# A helical minibinder against an oomycete DUF4219 protein

The target is a DUF4219 domain-containing protein from Oomycota, and the sequence shown may be a single domain of it.

Target sequence: MDASSLRISKFDGTNFHAWKFKMQMVLEERDLWEVVSGEIKAEQCETHLDQATYKRKSRKAMAVICLAMEDSQLPLVRSASGACDAWSRLEDHFEKKSLANKLFLRRRFFTTMMEEGDDVLEHINKLKTLAEQLEAVGAPVCEDDLVITLLGSLSDSYQFLITALESRSDTLSWELVTSRLLHEEMKRKEQGSKKVMKLRKVKRSSQGTISAKGDQ

Starting binder: MSFKFLFKLTIYRIKDFIESYKEYEKFVSKGLFSDSEKEEIEEEFEVLEKLFKSYFRQFLKSL

Computed backbone of the complex, before any changes:
Amino acid sequence: MDASSLRISKFDGTNFHAWKFKMQMVLEERDLWEVVSGEIKAEQCETHLDQATYKRKSRKAMAVICLAMEDSQLPLVRSASGACDAWSRLEDHFEKKSLANKLFLRRRFFTTMMEEGDDVLEHINKLKTLAEQLEAVGAPVCEDDLVITLLGSLSDSYQFLITALESRSDTLSWELVTSRLLHEEMKRKEQGSKKVMKLRKVKRSSQGTISAKGDQ
Amino acid sequence: MSFKFLFKLTIYRIKDFIESYKEYEKFVSKGLFSDSEKEEIEEEFEVLEKLFKSYFRQFLKSL
Repeated sequence: MDASSLRISKFDGTNFHAWKFKMQMVLEERDLWEVVSGEIKAEQCETHLDQATYKRKSRKAMAVICLAMEDSQLPLVRSASGACDAWSRLEDHFEKKSLANKLFLRRRFFTTMMEEGDDVLEHINKLKTLAEQLEAVGAPVCEDDLVITLLGSLSDSYQFLITALESRSDTLSWELVTSRLLHEEMKRKEQGSKKVMKLRKVKRSSQGTISAKGDQ
Repeated sequence: MSFKFLFKLTIYRIKDFIESYKEYEKFVSKGLFSDSEKEEIEEEFEVLEKLFKSYFRQFLKSL
């Protein structure tokens, strides 16, 4: 089978974007893509030979597409008039579904905000994961966008650091920004620990005085 | 954030919106969405539009 010889997993209704890319490569390699894509249309085939060639390529392409699909997905294309129609039906169905997921992911990416006291590494990883999910559905996030989105999502106490980073360069790398954020978080944890230790020393001294009075 | 960073953020979000809206209109013109599906997706676009407006207001205040 042509699909099995090129090691294409059968389409099970998931990861359409990845399957579509691989299937397009197979169809191009077999000189079938122009018929599937609609670059060559049946209406444009004037000679009997061109019409016969078109019909033959359409049947071959239809077979390649269907044999690369699990049985559960075949109803989507069963009544298609040819390979171009079959491909169009698959795109319409799964890219419509992908649009809803894409919008959901964009909203999450846009509205994921860090609160005061949140773990900086966890927040960084949340945004990175959303960007990876967006890329997987055909909406890649460039590094500049990812960096600016991260900076815009930080809690208010980080504004001084944002200002310092901005003055340094017009273009900031993900690695620079994330390392500076993590260093700032570490500094705050160290300062917080020193404050707690100072309060414990003051409280022990006061308790010593107050316990002479019998109350604490 | 500075004016410059707010402006870049706003531009990226507008670009995302336009790309998604063109794709949506393509499917609407093909009759591929039910009325309830259109309403659901248009609600998501409304949320995104409100966020753009919020950034734009911050941008104007930073002037």

All structures and binding outcomes described here come from computation, and none has been measured.

## The connecting loop and the first helix

Note on L32I: predicted binding goes down relative to the starting design. Binder L32 lies in the loop between the two helices, where it rests against target D92 and forms a backbone hydrogen bond to K96. Isoleucine preserves this arrangement and adds nonpolar contact with K96, so the contacts do not account for the decline. The starting design remains the current lead.

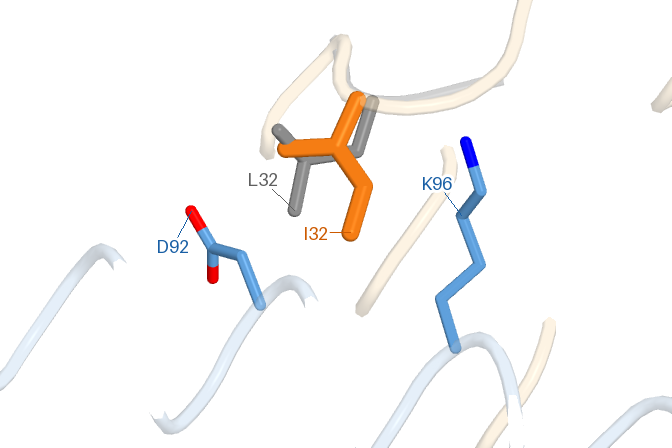
L32I beside target D92 and K96, with the old side chain in gray, the new one in orange and the target's residues in blue. Dashes in these pictures mark polar contacts in a single prediction; a bond that most other predictions lack is treated as absent in the text.

For the binder in complex with the target, E23K is predicted to reduce affinity. Binder E23, on the first helix, lies against target L99 and forms a salt bridge with K102. Lysine only grazes L99 and cannot pair with another positive charge, which probably explains the loss. Farther away, binder L48 gains contact with target F110, while binder M1 loses its backbone hydrogen bond to target Q159. The current lead keeps E23.

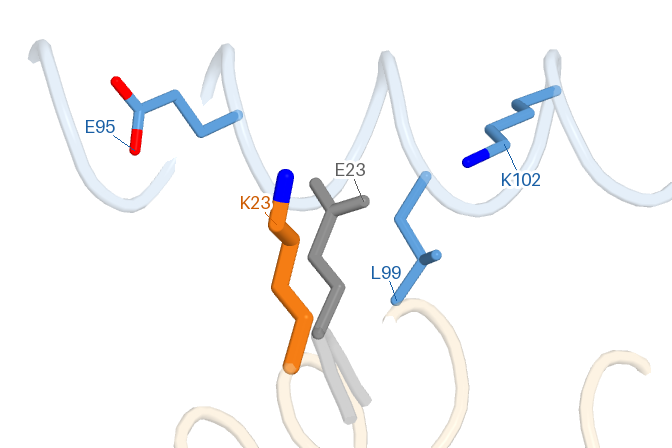
E23K with target E95, L99 and K102.

Following Y12R, the modelled complex is less stable. Binder Y12, earlier in the same helix, lies across target C142, D144 and D145 and hydrogen-bonds to D144. Arginine looks like a natural partner for this acidic patch, and it does form salt bridges with D144 and D145. However, its close packing shrinks to D145, and binder F5 loses touch with target L172. The likely lesson is that charge pairs, which must compete with water, do not repay the loss of a broad aromatic surface here. Y12 stays.

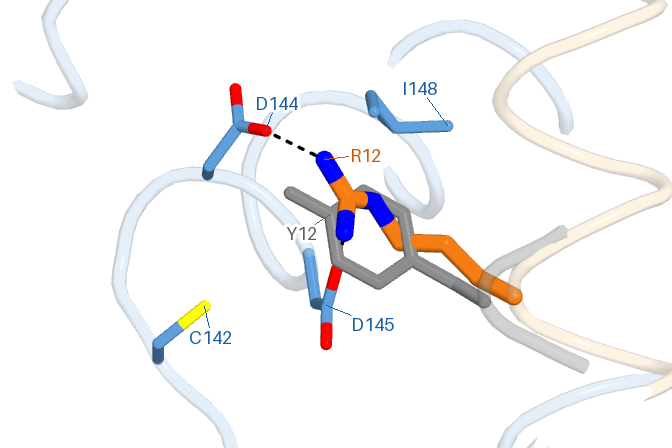
Y12R with target C142, D144, D145 and I148.

## Nonpolar side chains on both helices

The L48F variant is predicted to bind about as strongly as the current lead. Binder L48, on the second helix, rests against target R107, whereas phenylalanine rests against R106. The hydrocarbon stem of an arginine can support either side chain, so the change appears to exchange one contact for a comparable one. It is not carried forward.

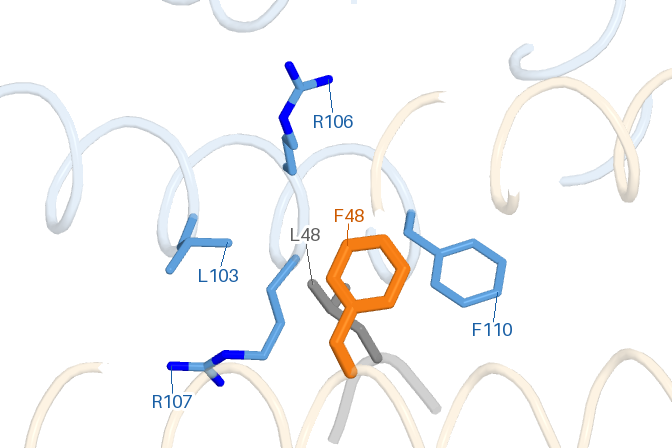
L48F with target L103, R106, R107 and F110.

Note on F5Y: computed binding stays put. Near the start of the first helix, binder F5 touches target L151, E166 and L172. Tyrosine keeps E166 and picks up I148 in place of the leucines. The ring seems to find an equivalent seat, but its added hydroxyl gains no hydrogen bond to the target. The current lead retains F5.

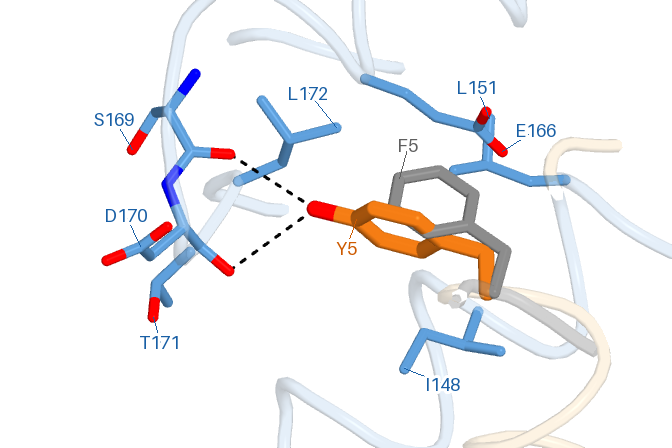
F5Y with nearby target residues including I148, L151, E166 and L172.

## The central interface and its flanks

S20D is an affinity-enhancing change in the modelled complex. Binder S20, midway along the first helix, offers a hydrogen bond to target R106. Aspartate fits against K102, L103 and R106 and forms salt bridges with both K102 and R106. A short acidic side chain suits this site, plausibly because it can engage positive groups on successive turns of the target helix. Elsewhere, binder K8 gains a hydrogen bond to the backbone of target D170, and binder L48 meets target F110. The S20D variant becomes the current lead.

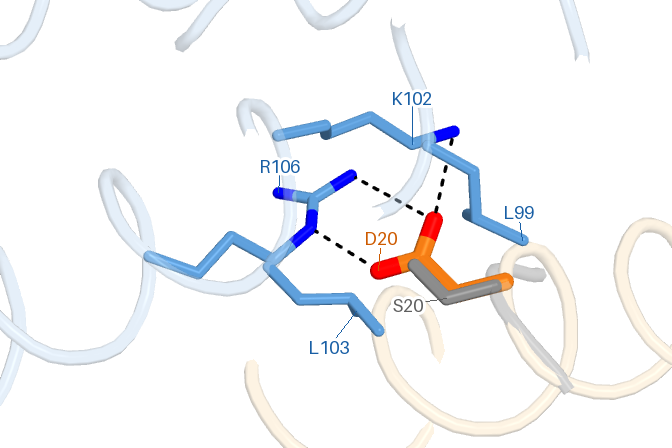
S20D with target L99, K102, L103 and R106.

Following R13Q, the complex is predicted to be equally stable. Binder R13, on the first helix, leans on target F110, forms a salt bridge with D145 and hydrogen-bonds to T149. Glutamine keeps only the F110 contact. The neighboring binder Y12 gains target F109 and F110 while leaving C142, and the links from binder K4 to target D170 and binder K8 to target D144 thin out or break. Either the polar contacts of R13 are worth little, or the new aromatic contacts compensate. The change is set aside.

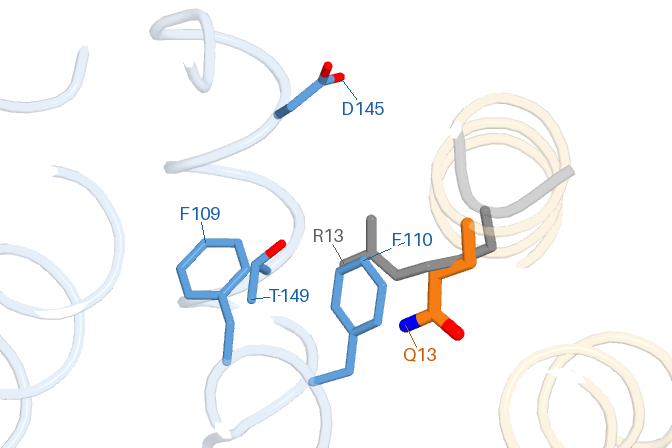
R13Q with target F109, F110, D145 and T149.

The F45S variant is expected to bind far less strongly than the current lead. Binder F45, on the second helix, sits against target L103. Serine makes no lasting contact with the target, and distant binder M1 loses touch with target G152. Removing the large ring probably leaves a gap in the hydrophobic center of the interface, and it may also loosen the packing between the binder's own helices. A residue with a modest footprint on the target can thus matter greatly. F45 is kept.

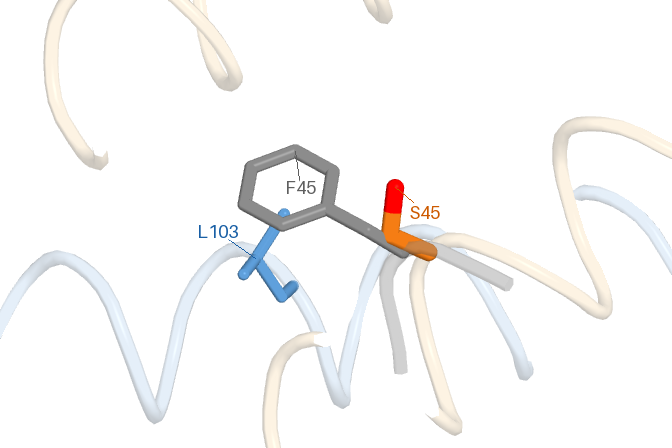
F45S with target L103.

Note on Y12W: predicted binding holds level. Tryptophan retains the tyrosine's contacts with target D144 and D145, exchanges C142 for I148 and gives up the hydrogen bond to D144. Binder K8 also loses its salt bridge to D144. Read alongside Y12R, this suggests that position 12 depends more on an aromatic surface than on a particular polar bond. The current lead keeps tyrosine.

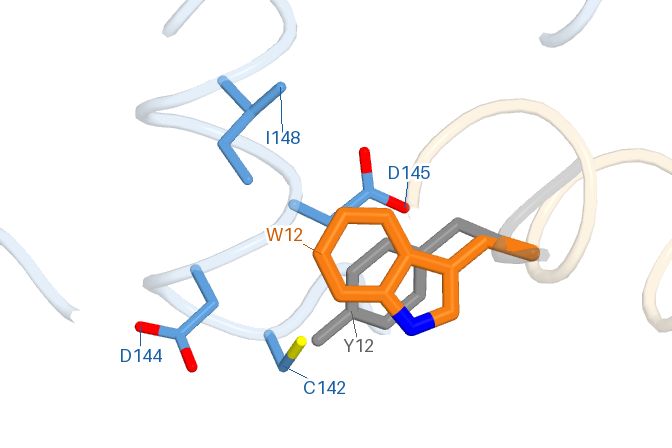
Y12W with target C142, D144, D145 and I148.

In the modelled complex, D20Y reduces affinity sharply. Tyrosine touches the same target residues as binder D20, namely K102, L103 and R106, but forms no salt bridges. The shifts around binder K4, K8 and Y12 largely repeat those that accompany the neutral R13Q, so the cause is more likely local. The results for serine, aspartate and tyrosine together point to a preference for a compact negative charge, with the ring's bulk perhaps adding a penalty. D20 stays.

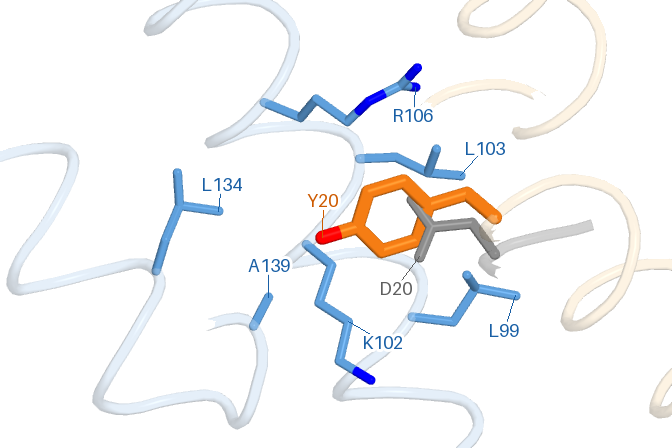
D20Y with nearby target residues including L99, K102, L103 and R106.

Following E44L, the computed stability of the complex is about the same. Binder E44, on the second helix, lies against target L103 and R107 and forms a salt bridge with the latter. Leucine keeps only L103, and binder F27 loses contact with target D92. This salt bridge appears dispensable, possibly because a nonpolar side chain is a good enough partner for L103 to offset it. The change is not adopted.

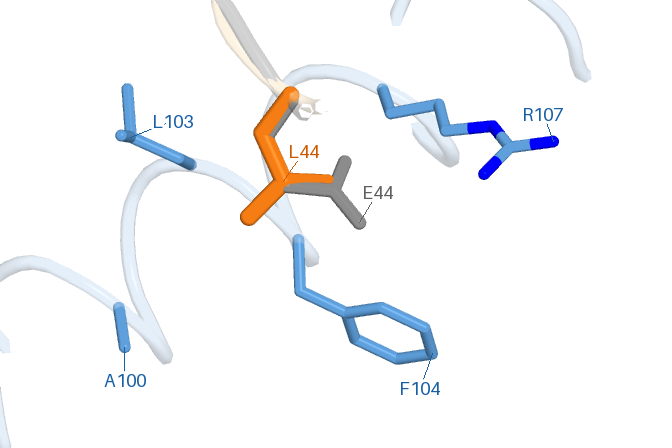
E44L with target A100, L103, F104 and R107.

It seems from the prediction that the D16S variant binds more strongly than the current lead. Binder D16, on the first helix, forms a salt bridge with target R106 but also sits close to the like charge of target D145. Serine stays in contact with R106 while removing both the attraction and the repulsion. Binder Y12 gains target F109 and F110, while binder K4 loosens from target D170 and binder K8 from target D144 and I148. Relief of the repulsion plausibly outweighs the lost salt bridge, especially since binder D20 already pairs with R106. The current lead now carries S20D/D16S.

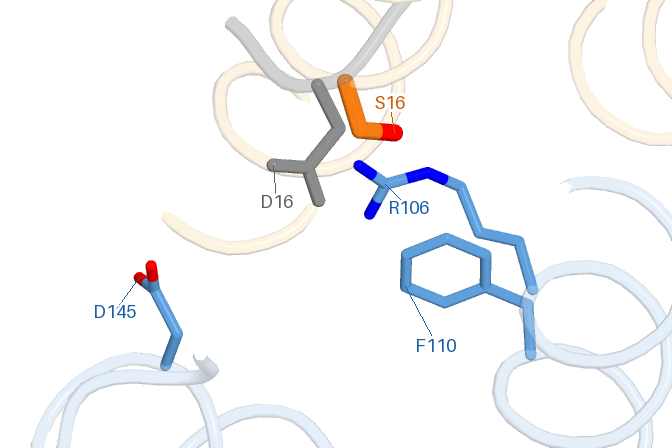
D16S with target R106, F110 and D145.

## The loop end and the N-terminal end

Note on L32I, now made on the S20D/D16S background: predicted binding stays put. As before, isoleucine keeps the loop's contact with target D92 and its backbone hydrogen bond to K96, and adds packing against K96. This time binder M1 also gains target I162. The local contacts do not explain why the same change is costly in one background and neutral in the other, but it helps in neither. L32 remains.

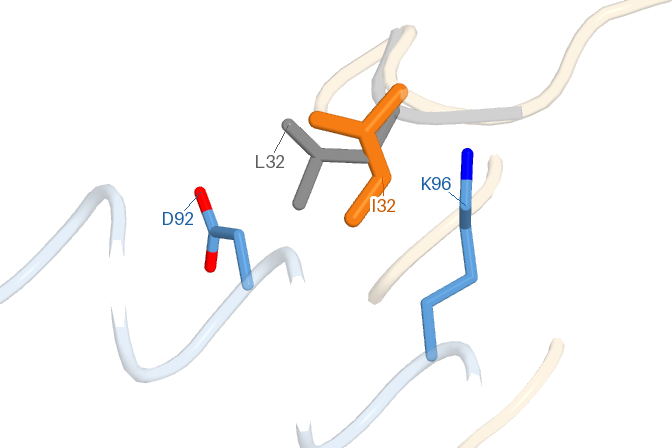
L32I on the S20D/D16S background, with target D92 and K96.

For the modelled complex, I41F is an affinity-neutral change. Binder I41, early in the second helix, touches target L99 and A100, and phenylalanine extends this reach to L103. Binder S16 gains a hydrogen bond to target R106 and contact with F110, but binder D20 loses its salt bridge to target K102. The gains and the loss may cancel. The current lead keeps I41.

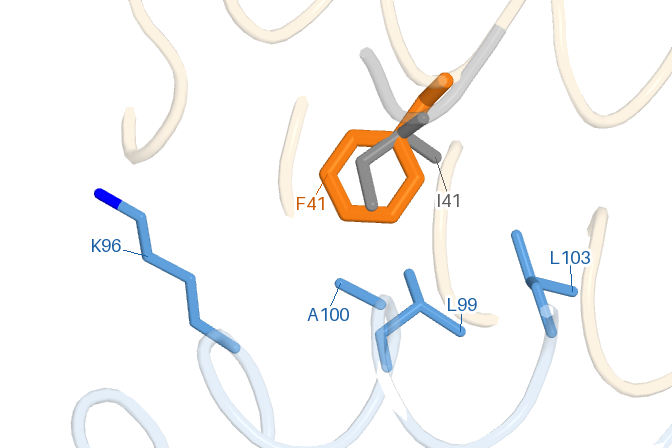
I41F with target K96, L99, A100 and L103.

Following F5I, the complex is expected to be about as stable as that of the current lead. Binder F5 here spans target I148, L151, E166 and L172, of which the smaller isoleucine retains L151 and E166. Binder K8 takes up contact with I148, and binder K4 loses its salt bridge to target D170. Together with F5Y, this suggests that the site accepts hydrophobic side chains of several shapes. The change is not carried forward.

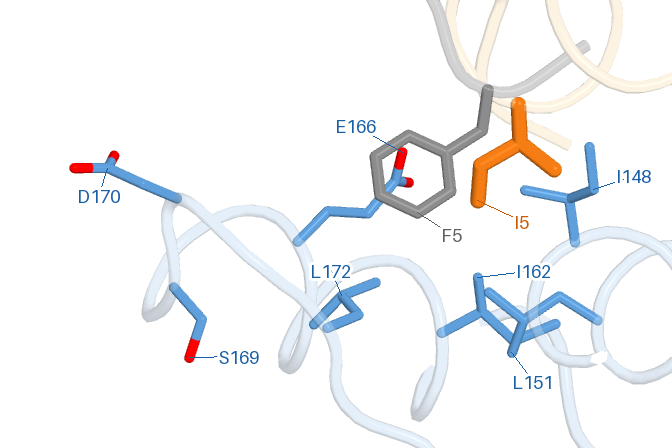
F5I with nearby target residues including I148, L151, E166 and L172.

## The assembled interface

The best design overall carries D16S/S20D. It is predicted to bind more strongly than the starting design, and its interface is modelled with confidence.

Final binder: MSFKFLFKLTIYRIKSFIEDYKEYEKFVSKGLFSDSEKEEIEEEFEVLEKLFKSYFRQFLKSL

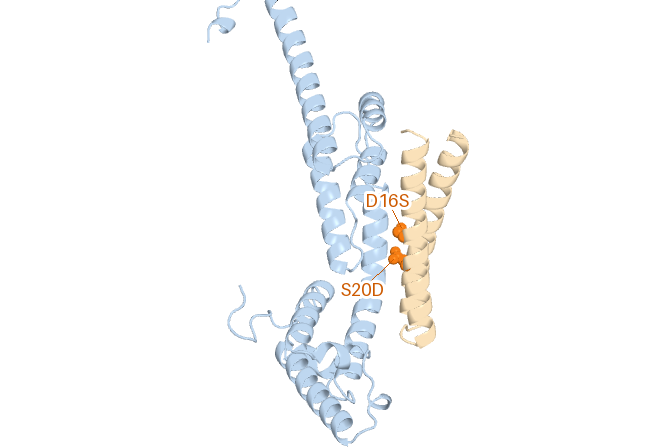
The whole final complex, with the target in pale blue, the binder in pale orange and the side chains that differ from the start as orange spheres.

The predictions favor a binder that covers target L99, L103 and F110 with nonpolar surface and places acidic groups beside K102 and R106. The strongest requirements are a compact acid at binder position 20 and a large hydrophobic residue at 45, with tyrosine at the former and serine at the latter both very costly. Position 23 favors glutamate over lysine, and position 12 favors an aromatic ring over arginine despite its acidic surroundings. At position 16, close to target D145, a small neutral residue is preferred to an acid.

Binder positions 5, 41 and 48 tolerate the other hydrophobic side chains tried without predicted gain, the charges at 13 and 44 are individually dispensable, and leucine is the safer choice at 32. Binder Y24, F27, F33, L51, F52 and Y55 also line the interface, though their importance is untested. Overall, the predictions favor matching each charge to all of its neighbors, and disfavor giving up aromatic packing merely to add a salt bridge.